# Substitutions in a minibinder against RuvA

The target was the Holliday junction branch migration complex subunit RuvA from *Burkholderia thailandensis*: MIGRIAGTLLEKNPPRILVDCNGVGYEVDVPMSTFYNLPHTGEKVVLLTQLIVREDAHLLYGFLTPQERSTFRELLKITGVGARMALAVLSGMSVAELSQAVTLQDAARLTRVPGIGKKTAERLLLELKGKLGADLGPLAGAASPSDHAADILNALLALGYSEKEALAAIKNVPAGTGVSEGIKLSLKALSKA

The starting design was a 63-residue, three-helix minibinder: SAEARRRREAEELLRVLMEAAKPTMTPEQLRKIERNVRYIMQFGLDNAQVSRAFVIFAREARQ

In silico complex, binder last:
Amino acid sequence: MIGRIAGTLLEKNPPRILVDCNGVGYEVDVPMSTFYNLPHTGEKVVLLTQLIVREDAHLLYGFLTPQERSTFRELLKITGVGARMALAVLSGMSVAELSQAVTLQDAARLTRVPGIGKKTAERLLLELKGKLGADLGPLAGAASPSDHAADILNALLALGYSEKEALAAIKNVPAGTGVSEGIKLSLKALSKA
Amino acid sequence: SAEARRRREAEELLRVLMEAAKPTMTPEQLRKIERNVRYIMQFGLDNAQVSRAFVIFAREARQ
Repeated sequence: MIGRIAGTLLEKNPPRILVDCNGVGYEVDVPMSTFYNLPHTGEKVVLLTQLIVREDAHLLYGFLTPQERSTFRELLKITGVGARMALAVLSGMSVAELSQAVTLQDAARLTRVPGIGKKTAERLLLELKGKLGADLGPLAGAASPSDHAADILNALLALGYSEKEALAAIKNVPAGTGVSEGIKLSLKALSKA
Repeated sequence: SAEARRRREAEELLRVLMEAAKPTMTPEQLRKIERNVRYIMQFGLDNAQVSRAFVIFAREARQ
């Protein structure tokens, strides 16, 4: 029914966002895989949507890509999988990660999602087989030490440090340091300066 | 267990970030950031994802 909205992103209160479309504010629930890629509040956004109608509510779910929405729809077709469980799956992993778990039949990965036990995970793997796009390539090289440096820098900037201060602090972080330890080391360096 | 260790590491990271944010944020801003980050943490995410969530909500709080 409602398949797409385009407007100004007004609020982010996960899992919910508010999008102003020519004076109409749509409350839209998004998976965290979508949430991480949303623009800043005040910017324009286009969402692909799925409306779920219940006796007590009209619930609008939103996605940035056709692959995310089609995966959400495939999850909804599975017996025992409602909209909240489908949202939880796509909040605990990306479409690419889910596609990989299905290809590898990795039930353990799925049970890490809240509310998904072994039997449900096995049913998900069976029902999704051959239904998701072949998206295995994007995971190659996804976890690299350079990604940690960018995450550390962004955390320091969000804490109010200047780019100059943050870059200087990161220079003393050994390559391959995890995000948590890298932030701790950087904050320690900044307190001494 | 691995899940319990991941949760403890995420809690520690959030504590470090929240403490570091105190000089520049109001208690109300900090409560909202913590609530939103804790929502995300329920999905068993790694420290990089927790940090990215914090950045999003800290930036929103600063406008």

One side of the site on RuvA included Pro14, Pro15, Met32, Phe35 and Tyr36, along with the polar Lys12, Asn13, His40 and Thr41. The other was formed by helical stretches around Asp151 to Leu159 and Val179 to Leu187.

All structures and outcomes here reflect how a computational model saw the interface, and none was measured in a lab. Each mutant was made from, and compared with, the current lead, meaning the best design up to that point.

## Helix 1 and the surface around target Ile183

The first mutant combined Val16→Glu and Leu17→Val, and was predicted to be strongly deleterious. In the starting design, binder Val16 rested against target Lys184 and binder Leu17 against target Ile183. A glutamate near a lysine might look attractive, but the model could not place this mutant on the target with confidence. Adding a charge while shortening the neighbouring side chain may have spoiled the nonpolar packing, though the effects of the two substitutions could not be separated.

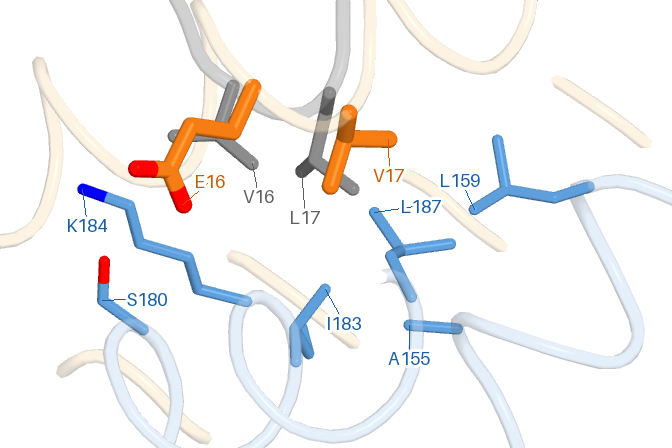
Val16→Glu and Leu17→Val, with old side chains in gray, new ones in orange and target residues, including Ile183 and Lys184, in blue. Each close-up shows one of several predicted models, with close polar atoms joined by dashes; the description keeps to bonds found in a majority of the models.

Leu17→Gly alone made the design less likely to bind, by the model. The contact with target Ile183 disappeared, and the glycine only grazed target Leu187. Nearby contacts rearranged too: binder Leu13 moved from target Ser180 to Lys184, and binder Val16 from target Lys184 to Lys188. The leucine probably helped seat helix 1, whereas glycine offers no side chain and tends to destabilize helices. The starting design remained the current lead.

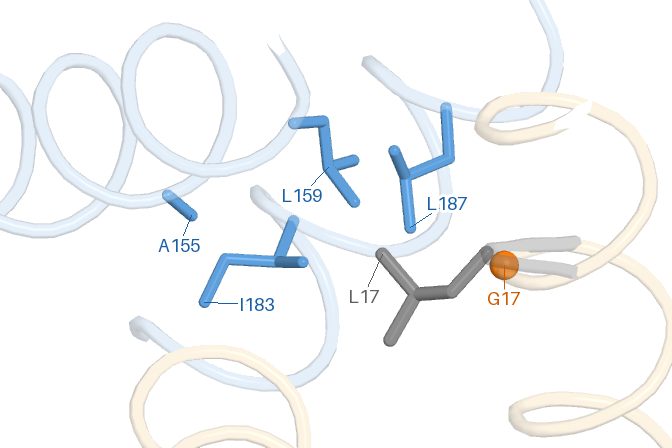
Leu17→Gly beside target Leu159, Ile183 and Leu187.

## Helices 2 and 3 near target Pro14 and Tyr36

In helix 2, Asn36→Asp was predicted to be neutral and was not kept. Aspartate is about the size of asparagine, and it lay against target Pro14 just as the amide had. Binder Lys32 gained a hydrogen bond to the backbone of target Lys12, with no evident benefit.

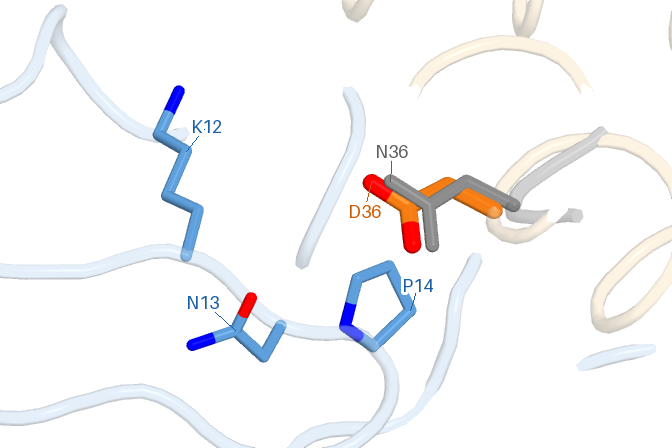
Asn36→Asp with target Lys12, Asn13 and Pro14.

Ile56→Phe, in helix 3, was predicted to be beneficial. The isoleucine had touched target Tyr36, while the phenylalanine reached both Tyr36 and Phe35, suggesting that a ring covered this aromatic patch better. Elsewhere, binder Thr24 gained a hydrogen bond to the backbone of target Leu159 and binder Gln63 gained one to target His40, although binder Glu60 lost its bonds to target Thr41. This mutant became the current lead.

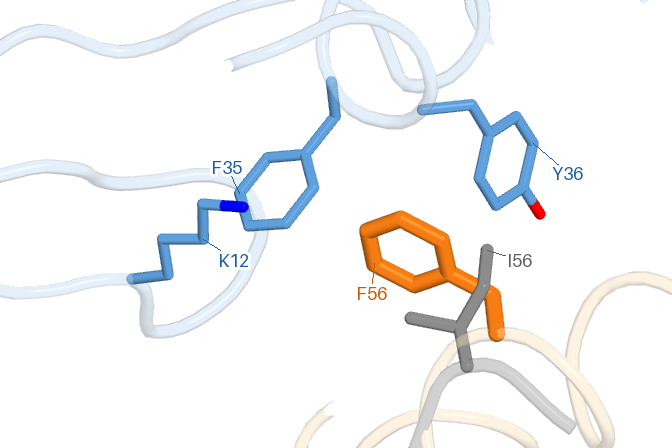
Ile56→Phe next to target Phe35 and Tyr36.

Asn36→Asp was then tried alongside Phe56, and the model found binding about as likely as before. The contact with target Pro14 persisted, and binder Lys32 formed hydrogen bonds to target Asn13 and the backbone of target Lys12. Such bonds compete with water, which may have limited their value. The current lead did not change.

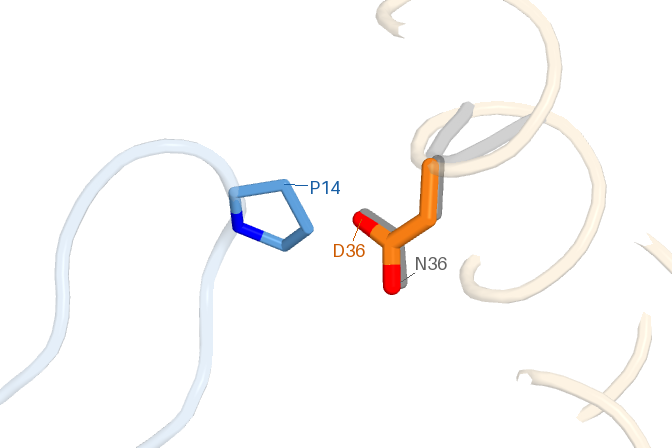
Asn36→Asp beside target Pro14.

## The first loop and helix 2

The prediction for Thr24→Tyr was deleterious, so threonine stayed. In the loop after helix 1, it had made a hydrogen bond to the backbone of target Leu159. Tyrosine instead leaned on target Leu159 and Gly160, and the added packing apparently failed to make up for the lost bond.

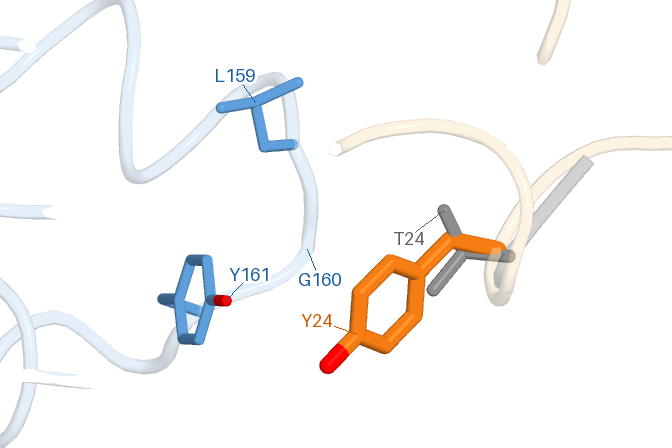
Thr24→Tyr near target Leu159, Gly160 and Tyr161.

Tyr39→Trp, in helix 2, came out neutral in the prediction and was not carried forward. Both rings lay against target Pro14, Pro15 and Met32. Aromatic faces generally suit proline and methionine, and tyrosine seemed large enough already for this surface.

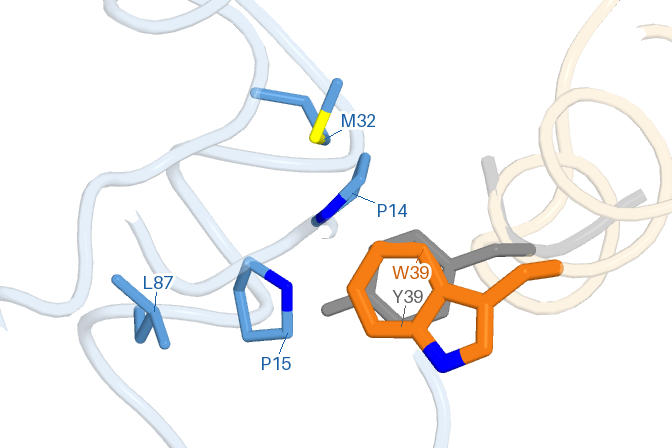
Tyr39→Trp with target Pro14, Pro15 and Met32.

## Helix 3 and the neighbouring segments

With Arg52→Lys in helix 3, the design was less likely to bind, by the model, and arginine was retained. It had both packed against target Asp151 and formed a salt bridge with it. Lysine kept the positive charge but made no lasting contact with the target. The longer reach of arginine and its flat guanidinium group, which pairs well with a carboxylate, probably mattered beyond charge alone.

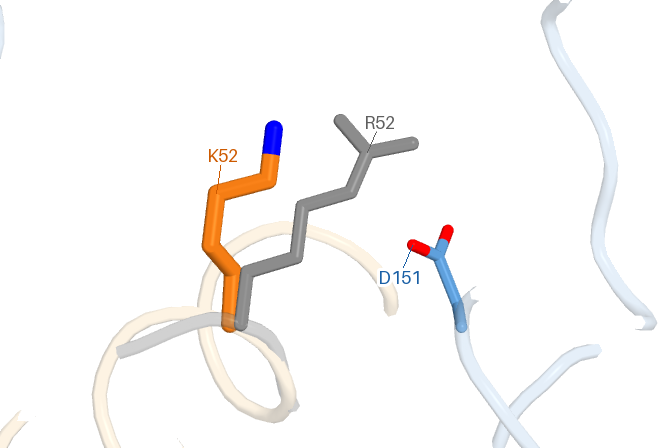
Arg52→Lys beside target Asp151.

The next mutant paired Ser51→Val with Ala53→Trp and was predicted to be beneficial. Both original side chains were small and scarcely reached the target. Binder Val51 now sat against target Asp151, Val179 and Ile183, while binder Trp53 spread across target Met32, Phe35 and Tyr36. Each plausibly filled spare room with nonpolar surface, but their separate contributions were unknown. Both joined Phe56 in the current lead.

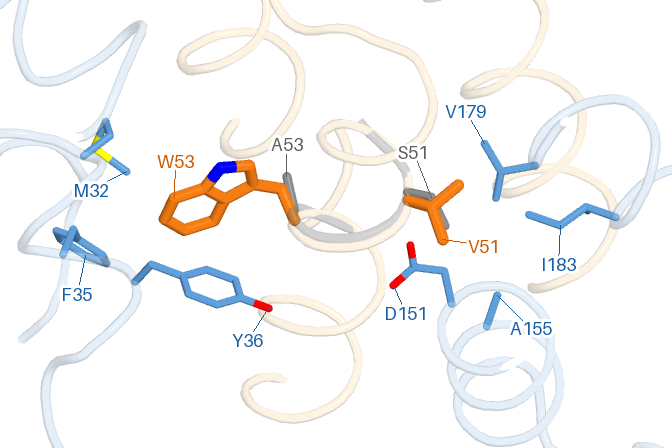
Ser51→Val and Ala53→Trp among target Met32, Phe35, Tyr36, Asp151, Val179 and Ile183.

Gly44→Asp together with Trp53→Val was predicted to be deleterious, and neither was kept. In the loop before helix 3, binder Asp44 made a salt bridge to target Arg112 in place of the glycine's backbone hydrogen bond. Binder Val53 only brushed target Tyr36, giving up the broad coverage of the tryptophan. That loss was a likely cause, although replacing a flexible loop glycine could also have carried a cost.

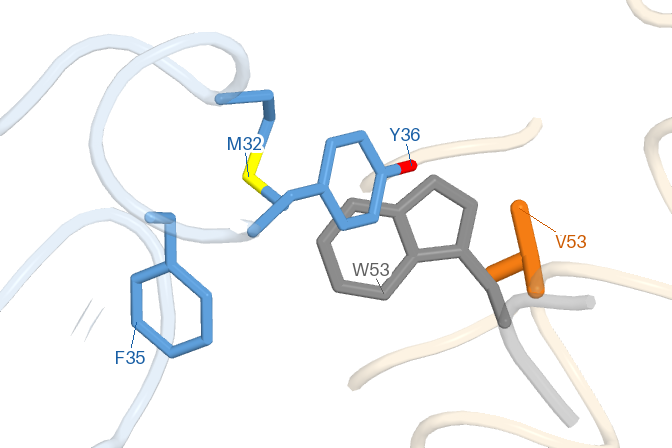
Trp53→Val with target Met32, Phe35 and Tyr36.

At the binder's C terminus, Gln63→Thr left the modelled chance of binding about the same, and the current lead stood. Glutamine had touched target His40 and hydrogen bonded to it, whereas threonine found no regular partner. This terminal contact therefore seemed to contribute little.

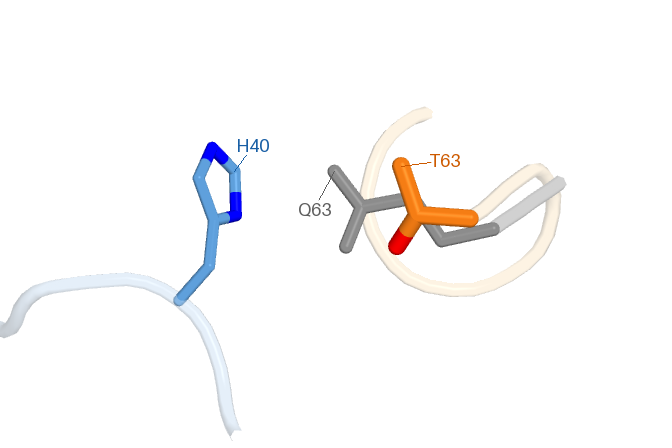
Gln63→Thr near target His40.

Combining Phe54→Leu and Phe57→Leu in helix 3 made binding far less likely, by the model. Binder Phe54 had rested on target Leu159, and binder Phe57 on target Pro14 and Phe35. Neither leucine held a consistent contact, which suggested that hydrophobicity without the reach and shape of a ring was insufficient at one or both positions. Both phenylalanines stayed.

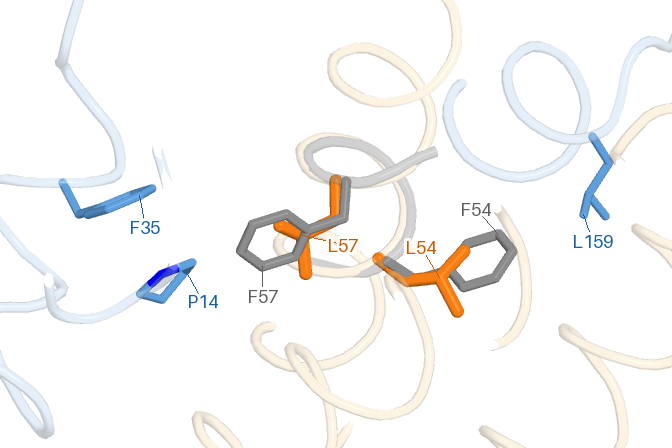
Phe54→Leu and Phe57→Leu with target Pro14, Phe35 and Leu159.

Ile40→Asn plus Phe54→Trp was predicted to be neutral. In helix 2, binder Asn40 lost the isoleucine's contact with target Met32, while binder Trp54 reached target Ala158 as well as Leu159. The whole binder also shifted, with its Tyr39 leaving target Pro14 and meeting target Ile52 and Arg54. Gains and losses may have cancelled, but the movement made either substitution hard to judge. The pair was not adopted.

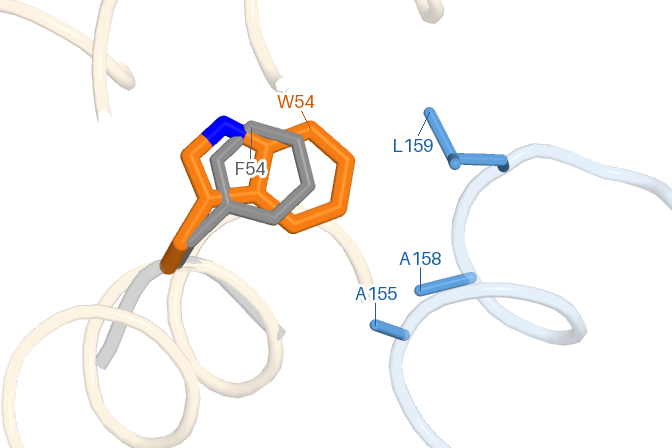
Phe54→Trp near target Ala155, Ala158 and Leu159, with the old binder superimposed on the new pose.

For Arg52→Asp, the prediction was strongly deleterious. The salt bridge to target Asp151 gave way to two negative charges in close proximity. Binder Trp53 also lost target Phe35, and the hydrogen bonds from binder Gly44 to target Arg112 and binder Arg59 to target Asn154 disappeared. Repulsion on top of a lost bridge would explain why aspartate cost more than lysine had. Arginine again stayed.

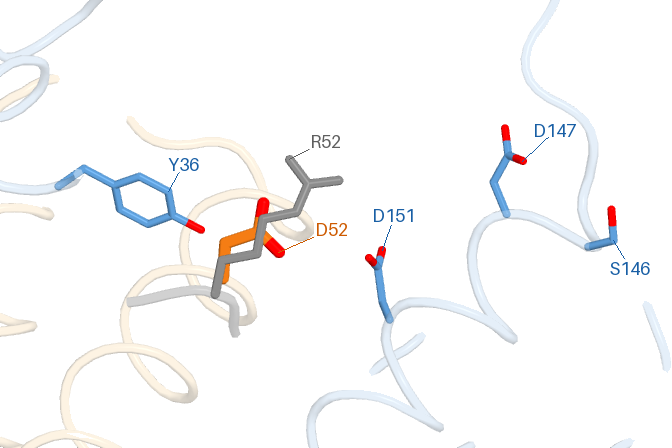
Arg52→Asp with target Tyr36, Asp147 and Asp151.

Asn36→Asp, now in the current lead carrying Val51, Trp53 and Phe56, was predicted to be beneficial and was kept. The aspartate still touched target Pro14, binder Lys32 again bonded to target Lys12 and Asn13, and binder Glu60 regained its hydrogen bond to the backbone of target Thr41. Similar contacts had accompanied the two neutral results, so they did not clearly explain the difference.

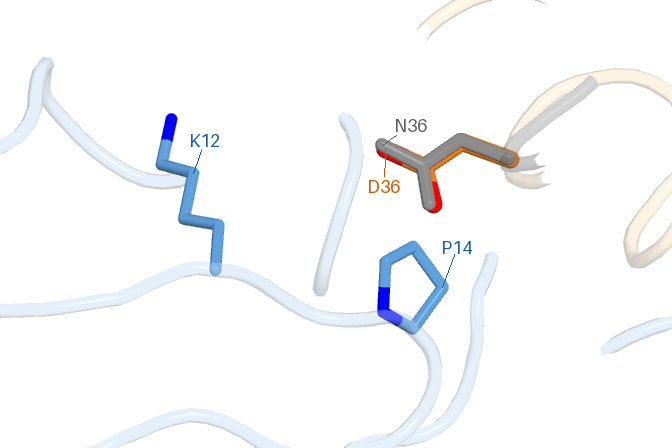
Asn36→Asp beside target Lys12 and Pro14.

## The whole interface

The best design carried Asn36→Asp, Ser51→Val, Ala53→Trp and Ile56→Phe: SAEARRRREAEELLRVLMEAAKPTMTPEQLRKIERDVRYIMQFGLDNAQVVRWFVFFAREARQ

Its interface was predicted with confidence, and by the model it was far more likely to bind than the starting design.

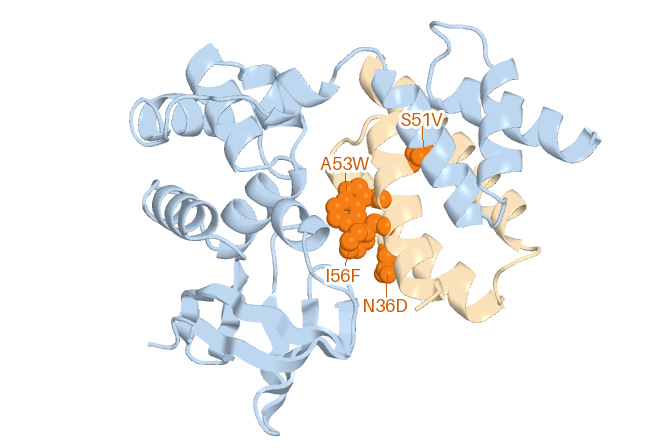
The final complex, with the target in pale blue, the binder in pale orange and side chains that differ from the start as orange spheres.

The predictions favored an aromatic-rich helix 3, with binder Trp53, Phe56 and Phe57 covering target Pro14, Met32, Phe35 and Tyr36, and binder Phe54 on target Leu159. They also favored a compact nonpolar residue at binder position 51, near target Ile183. Of these, only Phe56 was tested alone. Single substitutions supported binder Arg52 opposite target Asp151, binder Leu17 against target Ile183, and binder Thr24 bonding to the backbone of target Leu159.

Other binder positions were more forgiving: 39 accepted tyrosine or tryptophan, 63 tolerated losing its contact, and aspartate at 36 was neutral or helpful depending on the background. The changes to avoid, by the model, were above all a negative charge facing target Asp151, leucines replacing both binder Phe54 and Phe57, and glutamate at binder position 16 combined with a shorter side chain at 17.